# Side-chain replacements in an antibody Fv against FMN-dependent NADPH-azoreductase

The target is FMN-dependent NADPH-azoreductase.

Target sequence: MKNVLFIYGSLREQSSSKALTLALADRLGDQCIVTIAQIGDLPHFNSDIERNGAVTTFVDQIAAADGIVIVTPEYNYSVPGPLKNAIDWASRPALNSVFKGKPVFVISVSAGALGGVRAQAHLKYILNGMLAQVYPAPEIVVAHSIAAVEDGIFANVATLDFAAENLSGFFDVLDAREAAPE

Starting Fv: VH: EVQLVESGGGLVKPGGSLRLSCAASGFDLEFHFMHWVRQTPEKRLEWVATIRLNGSNTYFPDSVKGRFTISRDNAKNSLYLQMNSLRAEDTAVYYCARNGVQTGPSKPYGDLVWGQGTTVTVSS VL: DIVMTQTPLSLSVTPGQPASISCKSSQRVVRKSGKNYLNWYLQKPGQSPQLLIYYASNRASGVPDRFSGSGSGTDFTLKISRVEAEDVGVYYCMQRLGSSFTFGGGTKVEIK

Folding the sequences together gives this model.
Amino acid sequence: MKNVLFIYGSLREQSSSKALTLALADRLGDQCIVTIAQIGDLPHFNSDIERNGAVTTFVDQIAAADGIVIVTPEYNYSVPGPLKNAIDWASRPALNSVFKGKPVFVISVSAGALGGVRAQAHLKYILNGMLAQVYPAPEIVVAHSIAAVEDGIFANVATLDFAAENLSGFFDVLDAREAAPE
Amino acid sequence: EVQLVESGGGLVKPGGSLRLSCAASGFDLEFHFMHWVRQTPEKRLEWVATIRLNGSNTYFPDSVKGRFTISRDNAKNSLYLQMNSLRAEDTAVYYCARNGVQTGPSKPYGDLVWGQGTTVTVSS
Amino acid sequence: DIVMTQTPLSLSVTPGQPASISCKSSQRVVRKSGKNYLNWYLQKPGQSPQLLIYYASNRASGVPDRFSGSGSGTDFTLKISRVEAEDVGVYYCMQRLGSSFTFGGGTKVEIK
């Protein structure tokens, strides 16, 4: 069974990116071993300082993952600062980061009508620059995402079904890499 | 220092009920699938229940389905097992367990983090 | 369900002598990547099970090098090169290929 790391880009206790992440991980739990990353304890990236325990844990989680799922909100037309900060820590060393060759699936959310499509485009650009293997799928952009959350639980069944179906395709690619026929 | 501490075990008559608790520390329960596993007097280990994230999905083997309920309270960082219609064959040490996480190539994959156990005895 | 069969059911070992425990699964617990989703646990008297070996052959942190695991696919072996008094307990293999998990019946190791 493949090891999948889920990362969401909000520090808010009640966030739609967190809610969607937990709902997808919960639904897909028969297909993978689930690990949920925590990025809130990471210090601001600074190449002059050594990694603390939280940074080491995050980098090791990426290294261990067979695939990564990132659910990003859109803040100011782009990826949230905390998510970009986490990426900055994990992008070292520049020639041999843990992102190199890593399969990644990207989902975006927003309160507005565009579903974070600009943040998704920016994140894919960043990941490609780090030589990650961004999985090609129909864009999953979740508009009006706050309305889909009820008591901290992502409750829009149609959105969950669509995202889960596309993630199952990504997981099939991860399984083929692990169990590749000769 | 991840810890899981079970409580609520005891002696109960057949047909009775008992509620077990599991207090988690050193990690946030909210982000983990959780399990109950029991060990019979014959030293057999048996999976008993699973609860996924946010408590939306629960799973049980046929031997306890319909009699046992698993729940979590993420605010209290606690896991629960409600056992009803108890039978003599439910006599066991009950452990709560967390799914392991992979944090590097040399770290355990799919390992369980075990609690201390609490003893349930079902006897006339 | 993947059935895990352990042999022997018990061992009585003179201190300093080797011990060997077999675990057979009813289905392959390996993928073509070579990873065997098979763990070994020791439960010492009065304690919960503790991990000894993961992925069939990797020692967990703090486990002495007298413990070794081997095997692939359906046949697995745990070896103790020199049994010590602290090694007394019940040994279990466990598979975790999928979402469910199953244990072997256990092997009780005692000092003679």
């Amino acid at each position: 069974m493949k090891n999948v790391l889920f990362i969401y880009g909000s520090l808010r206790e009640q966030s739609s990116s967190k809610a969607l992440t937990l709902a997808l991980a919960d639904r897909l739990g028969d297909q993978c071993i689930v690990t949920i990353a925590q990025i809130g304890d990471l210090p601001h990236f600074n190449s002059d300082i050594e990694r603390n325990g939280a940074v080491t844990t995050f980098v090791d989680q990426i290294a261990a993952a067979d695939g990564i799922v990132i659910v990003t909100p859109e803040y100011n037309y782009s990826v949230p600062g905390p998510l970009k900060n986490a990426i900055d820590w994990a992008s070292r060393p520049a020639l041999n980061s843990v992102f190199k060759g890593k399969p990644v699936f990207v989902i975006s959310v927003s309160a507005g009508a565009l579903g974070g499509v600009r943040a998704q485009a920016h994140l894919k650009y960043i990941l490609n620059g780090m030589l990650a293997q961004v999985y090609p799928a129909p864009e999953i952009v979740v508009a009006h995402s706050i309305a889909a959350v009820e008591d901290g639980i992502f409750a829009n069944v149609a959105t969950l079904d669509f995202a889960a179906e596309n993630l199952s395709g990504f997981f099939d690619v991860l399984d083929a890499r692990e169990a590749a026929p000769e | 220092e991840v810890q899981l501490v079970e409580s609520g075990g005891g002696l109960v008559k057949p047909g009775g009920s008992l509620r077990l608790s599991c207090a988690a520390s050193g990690f946030d329960l909210e982000f983990h699938f959780m399990h109950w596993v029991r060990q019979t007097p014959e030293k057999r280990l048996e999976w008993v229940a699973t609860i996924r994230l946010n408590g939306s999905n629960t799973y049980f083997p046929d031997s306890v389905k319909g009699r046992f309920t698993i729940s979590r309270d993420n605010a209290k960082n606690s896991l629960y097992l409600q056992m009803n219609s108890l039978r003599a064959e439910d006599t066991a040490v009950y452990y709560c367990a967390r799914n392991g996480v992979q944090t590097g190539p040399s770290k355990p994959y799919g390992d369980l983090v075990w609690g201390q156990g609490t003893t349930v005895t079902v006897s006339s | 369900d993947i059935v895990m069969t352990q042999t022997p059911l018990s061992l009585s070992v003179t201190p300093g002598q080797p011990a060997s425990i077999s675990c057979k699964s009813s289905q392959r617990v390996v993928r073509k990547s070579g990873k065997n989703y098979l763990n070994w646990y020791l439960q010492k008297p009065g304690q919960s099970p503790q991990l000894l070996i993961y992925y069939a052959s990797n020692r967990a942190s703090g486990v002495p090098d007298r413990f070794s695991g081997s095997g692939s696919g359906t046949d697995f072996t745990l070896k103790i090169s020199r049994v010590e008094a602290e090694d007394v307990g019940v040994y279990y293999c466990m598979q975790r290929l999928g979402s469910s998990f199953t244990f072997g019946g256990g092997t009780k190791v005692e000092i003679k």

Every structure and change in binding described here is a computational prediction, and none has been measured.

## Design 1: heavy p.Tyr109Leu

Heavy p.Tyr109Leu, in CDR-H3 (numbering runs sequentially along each chain), leaves predicted affinity about the same. The tyrosine rests against target Asn3 and Ile33, both in strands, and leucine keeps these partners. That suggests a bulky, mostly nonpolar side chain is enough here, with little owed to the ring or its hydroxyl. The starting Fv remains the baseline.

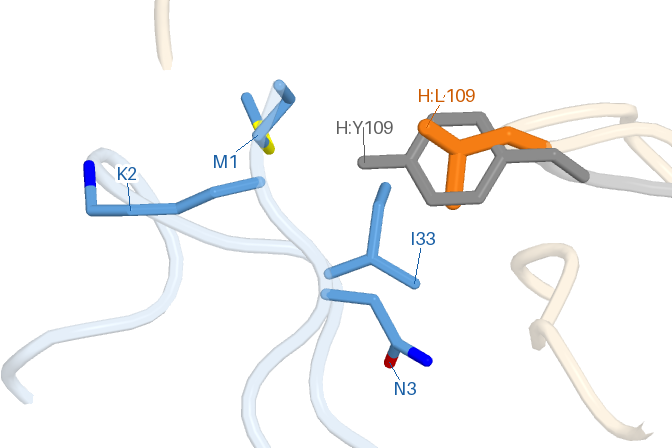
Heavy p.Tyr109Leu, with the old side chain in gray, the new one in orange, and target Met1, Lys2, Asn3 and Ile33 in blue. Here and below, any dashes link polar atoms that lie close in one sampled model; some don't hold up in repeat predictions, and the text doesn't count them.

## Design 2: heavy p.Leu53Asp and light p.Leu97Asn

With heavy p.Leu53Asp in CDR-H2 and light p.Leu97Asn in CDR-L3, predicted affinity falls sharply. In the baseline, heavy Leu53 lies against Leu22 and Asp26 on a target helix, and its backbone hydrogen-bonds to Asp26. Light Leu97 only grazes target Met1.

The variant cannot be placed reliably on the target, so its contacts are unknown. A plausible reading is that heavy Asp53 removes hydrophobic contact with target Leu22 while bringing a negative charge next to target Asp26. Neither replacement is tested alone, however, so the light-chain change may share the blame. Both are dropped.

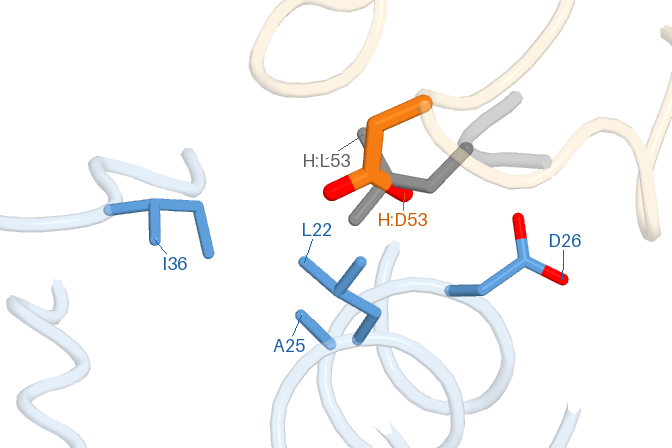
Heavy p.Leu53Asp, superimposed on the baseline pose, with target Leu22, Ala25, Asp26 and Ile36.

## Design 3: heavy p.Gln102Tyr

Heavy p.Gln102Tyr, in CDR-H3, is expected to have little effect on affinity. Glutamine sits against target Asn3 and Ala64, and so does tyrosine. There appears to be room for an aromatic ring, but the extra surface reaches no new partner and the hydroxyl makes no hydrogen bond to the target. The baseline keeps glutamine.

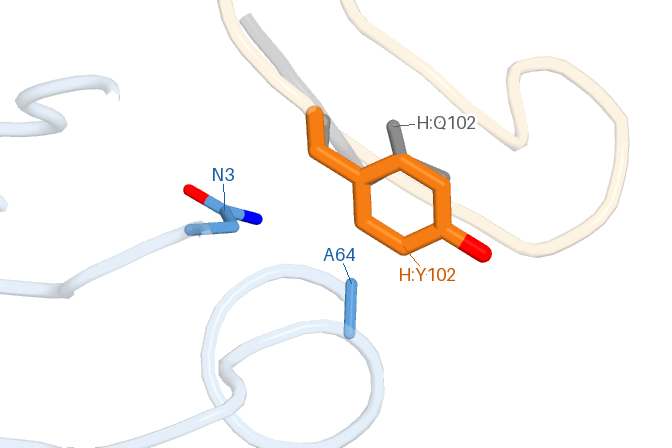
Heavy p.Gln102Tyr beside target Asn3 and Ala64.

## Design 4: heavy p.Phe31Met and light p.Ser33Leu

Pairing heavy p.Phe31Met in CDR-H1 with light p.Ser33Leu in CDR-L1 is predicted to destabilize the complex. Heavy Phe31 spreads across target Tyr8, Lys18, Leu22, Ile36 and Gln38, whereas methionine retains only Leu22 and Ile36.

Light Ser33 just brushes target Ala179, while leucine settles against target Asp172 and Asp175. The surrounding contacts also shift. Light Lys32 gains a salt bridge to target Asp172, and light Tyr55 now touches target Met1 and hydrogen-bonds to the backbone of target Lys2. Light Tyr37 loses its hydrogen bond to the Met1 backbone.

The cost could come from a flexible methionine standing in for a rigid ring, from leucine covering carboxylates that prefer water, or from both. This design cannot separate those possibilities, and neither replacement is kept.

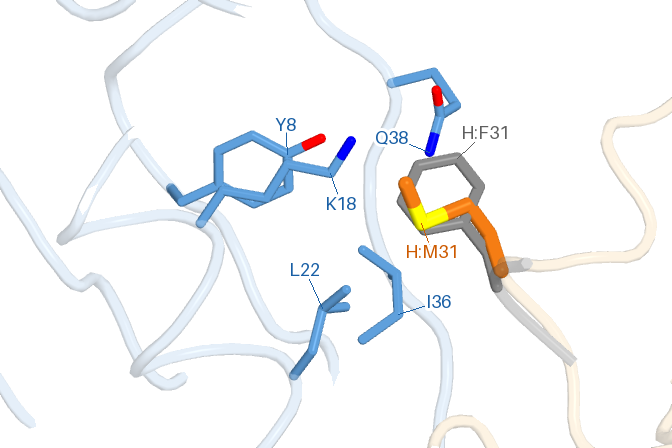
Heavy p.Phe31Met among target Tyr8, Lys18, Leu22, Ile36 and Gln38.

## Design 5: light p.Tyr37His

Light p.Tyr37His, in CDR-L1, hardly moves predicted affinity. Tyrosine leans on target Met1 and hydrogen-bonds to its backbone, and histidine does both as well. Each offers a flat ring with a hydrogen-bonding group, which probably explains why one can substitute for the other. The baseline is unchanged.

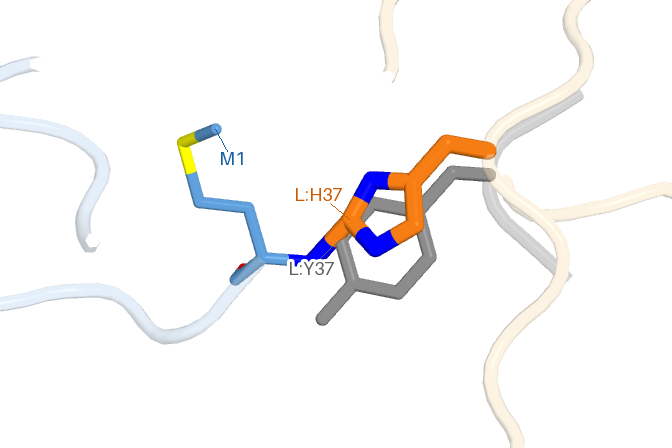
Light p.Tyr37His at target Met1, with the baseline Fv superimposed on the new pose.

## Design 6: light p.Lys32Glu and p.Ser33Phe

The neighboring CDR-L1 replacements light p.Lys32Glu and p.Ser33Phe are together predicted to leave the complex about as stable as before. Neither lysine nor glutamate at light position 32 holds a lasting contact with the target in this comparison. At light position 33, serine's faint touch on target Ala179 gives way to a phenyl ring lying against target Asp175 and Ala176.

The added contact brings no net gain. Perhaps a nonpolar ring earns little on this acidic stretch, or the charge reversal offsets what it earns. Neither replacement goes forward.

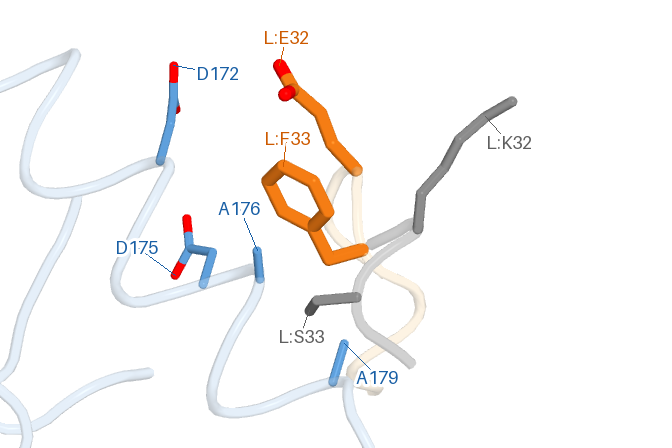
Light p.Ser33Phe and p.Lys32Glu with target Asp172, Asp175, Ala176 and Ala179, the baseline Fv overlaid on the new pose.

## Design 7: light p.Arg31Lys

For light p.Arg31Lys, also in CDR-L1, predicted affinity holds roughly steady. Arginine makes only glancing contact with target Met1, and lysine skims target Met1 and Asp30. The positive charge is conserved and neither side chain engages firmly, which is consistent with a neutral result. Arginine stays in the baseline.

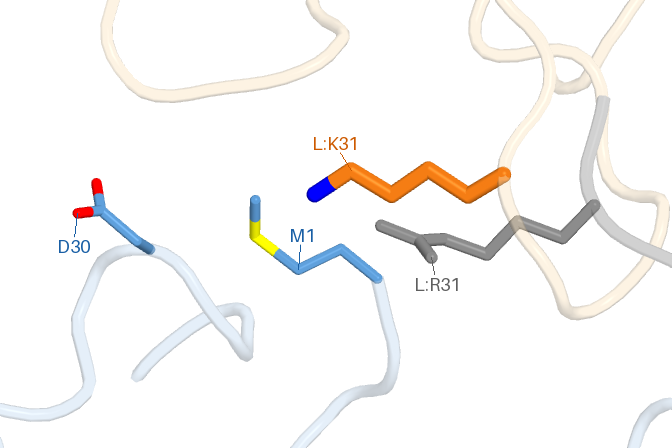
Light p.Arg31Lys near target Met1 and Asp30, with the baseline Fv placed on the new pose.

## Design 8: heavy p.Phe31Val

Heavy p.Phe31Val, in CDR-H1, is expected to enhance affinity. Valine keeps phenylalanine's contacts with target Ile36 and Gln38 but gives up Tyr8, Lys18 and Leu22. Other residues gain: heavy Asp28 now rests against target Gln38 and hydrogen-bonds to it, and heavy Leu53 reaches target Ala25.

A reasonable inference is that the compact, beta-branched side chain lets the surrounding loops seat better than the bulky ring does. The longer methionine of design 4 brings none of these heavy-chain gains. A residue can therefore touch less of the target while the interface as a whole improves. Heavy Val31 enters the baseline.

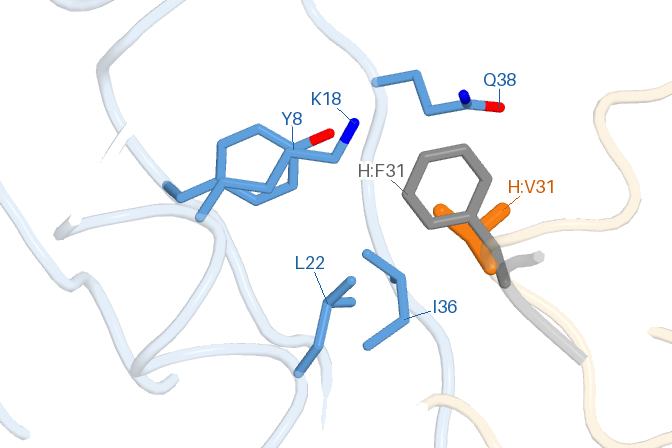
Heavy p.Phe31Val with target Tyr8, Lys18, Leu22, Ile36 and Gln38.

## Design 9: heavy p.Val31Lys

Heavy p.Val31Lys, at the same CDR-H1 position, is expected to reduce affinity greatly. Where valine nestles against target Ile36 and Gln38, lysine lies along Tyr8 and Ile36 and hydrogen-bonds to Tyr8 and Gln38. Meanwhile, heavy Asp28 no longer packs against target Gln38, and heavy Leu53 loses both its contact with target Ala25 and its backbone hydrogen bond to target Asp26.

The long side chain seems to undo the seating that valine allows. It also puts a charge into a partly hydrophobic patch near target Lys18, where the new hydrogen bonds may not repay the cost of shedding water. The baseline retains valine.

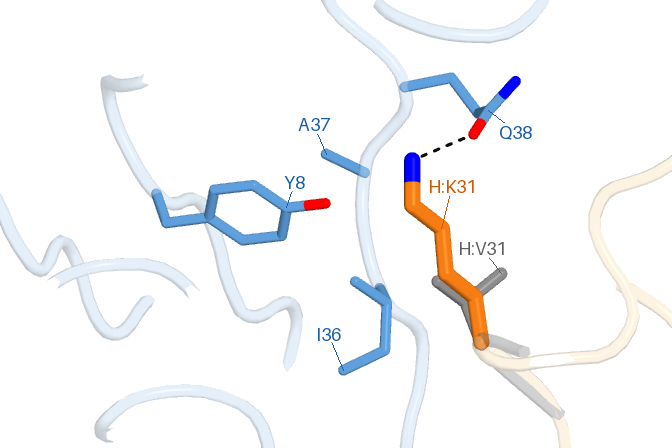
Heavy p.Val31Lys with target Tyr8, Ile36, Ala37 and Gln38.

## Design 10: light p.Arg31Tyr

With light p.Arg31Tyr in CDR-L1, predicted affinity rises. In the current baseline, light Arg31 is more engaged than in the starting Fv, lying against target Met1 and hydrogen-bonding to the backbone of target Asp30. Tyrosine keeps the Met1 contact without that bond, while light Ser99 gains a backbone hydrogen bond to Asp30.

Aromatic rings often pair well with methionine and have less flexibility to lose on binding than arginine or lysine. That would also fit the neutral result for lysine in design 7, although the new bond from light Ser99 may contribute. Light Tyr31 is carried forward.

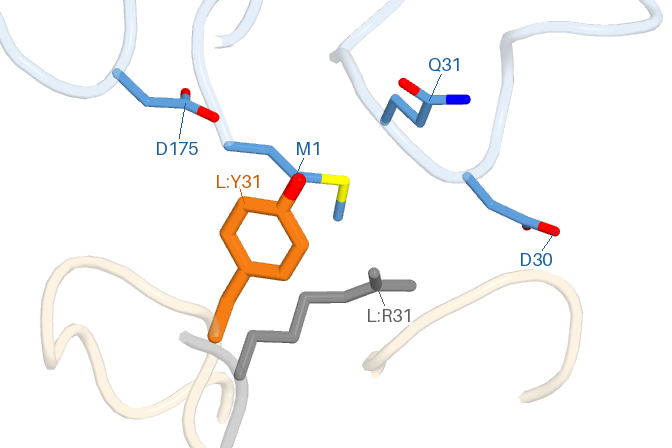
Light p.Arg31Tyr with target Met1, Asp30, Gln31 and Asp175.

## Design 11: heavy p.Gly55Pro and light p.Ser33Asp

Combining heavy p.Gly55Pro in CDR-H2 with light p.Ser33Asp in CDR-L1 is predicted to stabilize the complex. Neither original residue has a persistent target contact in the baseline. Heavy Pro55 now meets Ile153 in a target loop, and light Asp33 hydrogen-bonds to the backbone of target Met1.

Elsewhere, heavy Leu53 gains packing against target Asp26, and the backbone of heavy Gln102 gains a hydrogen bond to target Asn3. In exchange, light Lys32 loses a salt bridge to target Asp175, and light Ser99 loses its backbone bond to target Asp30.

Proline may help by stiffening its loop and adding nonpolar contact, and aspartate by securing the target's N-terminus. Because they arrive together, the credit belongs to the pair. Both join the baseline.

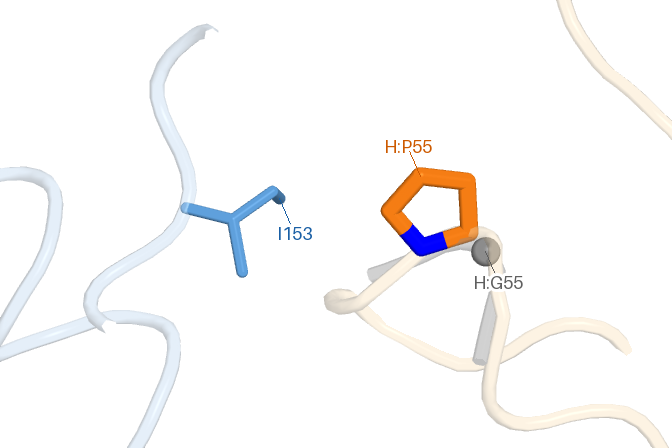
Heavy p.Gly55Pro beside target Ile153.

## Design 12: heavy p.Gln102Pro

Heavy p.Gln102Pro, in CDR-H3, produces no clear change in predicted affinity. In this baseline, glutamine contacts target Ile33 and makes a backbone hydrogen bond to target Asn3, whereas proline simply rests against Asn3. Heavy Pro55 also loses touch with target Ile153, and heavy Thr103 with target Asp60.

These losses would suggest a penalty, so the contacts do not explain the result. Taken with design 3, it points to a tolerant position. The baseline keeps glutamine.

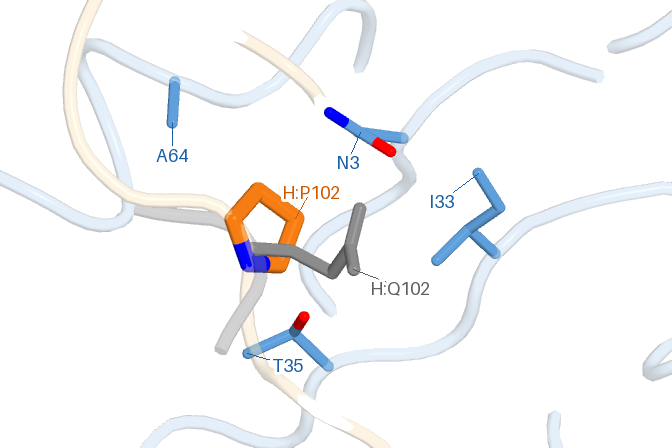
Heavy p.Gln102Pro with target Asn3, Ile33, Thr35 and Ala64.

## Design 13: heavy p.Asn54His and p.Gly104Ile

Heavy p.Asn54His in CDR-H2, together with heavy p.Gly104Ile in CDR-H3, is expected to leave affinity much as it is. Heavy position 54 hydrogen-bonds to target Asp26 through its backbone, and that bond survives the change of side chain. Heavy Gly104 scarcely reaches target Ala64, while isoleucine covers Ala63 and Ala64.

That extra hydrophobic contact may be offset elsewhere. Heavy Arg52 loses its packing against target Asp26, heavy Leu53 loses target Ile36, and heavy Gln102 loses its backbone bond to target Asn3. Neither replacement is adopted.

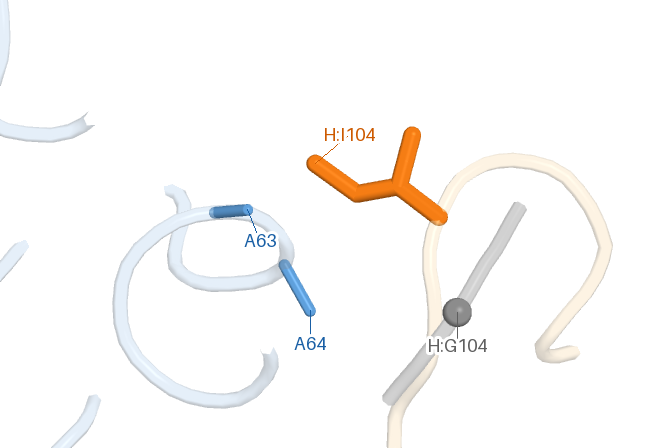
Heavy p.Gly104Ile next to target Ala63 and Ala64.

## Design 14: light p.Tyr37Leu

With light p.Tyr37Leu in CDR-L1, predicted affinity stays about level. Tyrosine both packs against target Met1 and hydrogen-bonds to its backbone, but leucine has no hydroxyl and makes only marginal contact. The backbone bond from heavy Gln102 to target Asn3 also disappears.

Nearby rings appear to compensate. Heavy Tyr109 picks up target Met1, and light Tyr31 settles against target Gln31 and hydrogen-bonds to its backbone. The baseline keeps light Tyr37.

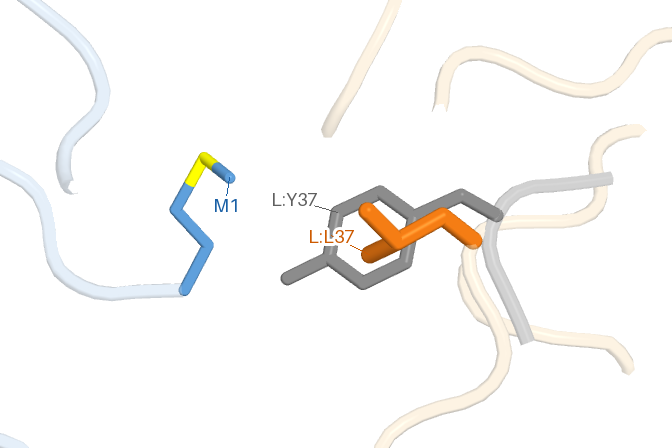
Light p.Tyr37Leu at target Met1.

## The resulting Fv

The best overall is design 11, which carries heavy p.Phe31Val and p.Gly55Pro with light p.Arg31Tyr and p.Ser33Asp. Its predicted affinity is far above that of the starting Fv, and its interface is modelled with confidence.

Final Fv: VH: EVQLVESGGGLVKPGGSLRLSCAASGFDLEVHFMHWVRQTPEKRLEWVATIRLNPSNTYFPDSVKGRFTISRDNAKNSLYLQMNSLRAEDTAVYYCARNGVQTGPSKPYGDLVWGQGTTVTVSS VL: DIVMTQTPLSLSVTPGQPASISCKSSQRVVYKDGKNYLNWYLQKPGQSPQLLIYYASNRASGVPDRFSGSGSGTDFTLKISRVEAEDVGVYYCMQRLGSSFTFGGGTKVEIK

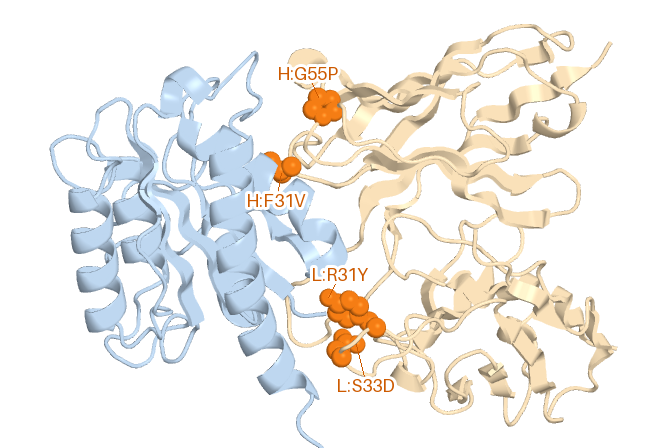
The whole final complex, with the target in pale blue, the Fv in pale orange, and side chains that differ from the start as orange spheres.

## What this target wants from a binder

At target Ile36 and Gln38, the predictions favor a compact nonpolar residue at heavy position 31, with heavy Asp28 bonding to Gln38. Along the adjacent target helix, they favor hydrophobic heavy Leu53 over Leu22 and Ala25, and hydrogen bonds to Asp26 from the CDR-H2 backbone and heavy Asn57. Heavy Phe33 covers target Gly29 and Val34.

Around target Met1, the preferred arrangement is an aromatic ring at light position 31 and a hydrogen-bond acceptor, aspartate, at light position 33. The aspartate is supported only in combination with heavy Pro55, which contacts target Ile153.

The modelled interface also matches charges: heavy Glu30 with target Lys18, heavy Arg52 with target Asp30, heavy Lys107 with target Asp66, and light Lys32 and Lys35 with target Asp172 and Glu178, respectively. None of these salt bridges is tested in isolation. Heavy positions 102 and 109 and light position 37 accept the alternatives tried without predicted gain.

The predictions argue most directly against a long, charged side chain such as lysine at heavy position 31. From paired replacements, they also suggest avoiding an acid at heavy position 53 and expecting little from hydrophobic bulk at light position 33. Overall, they favor side chains that let their neighbors fit well over those that merely add contacts of their own.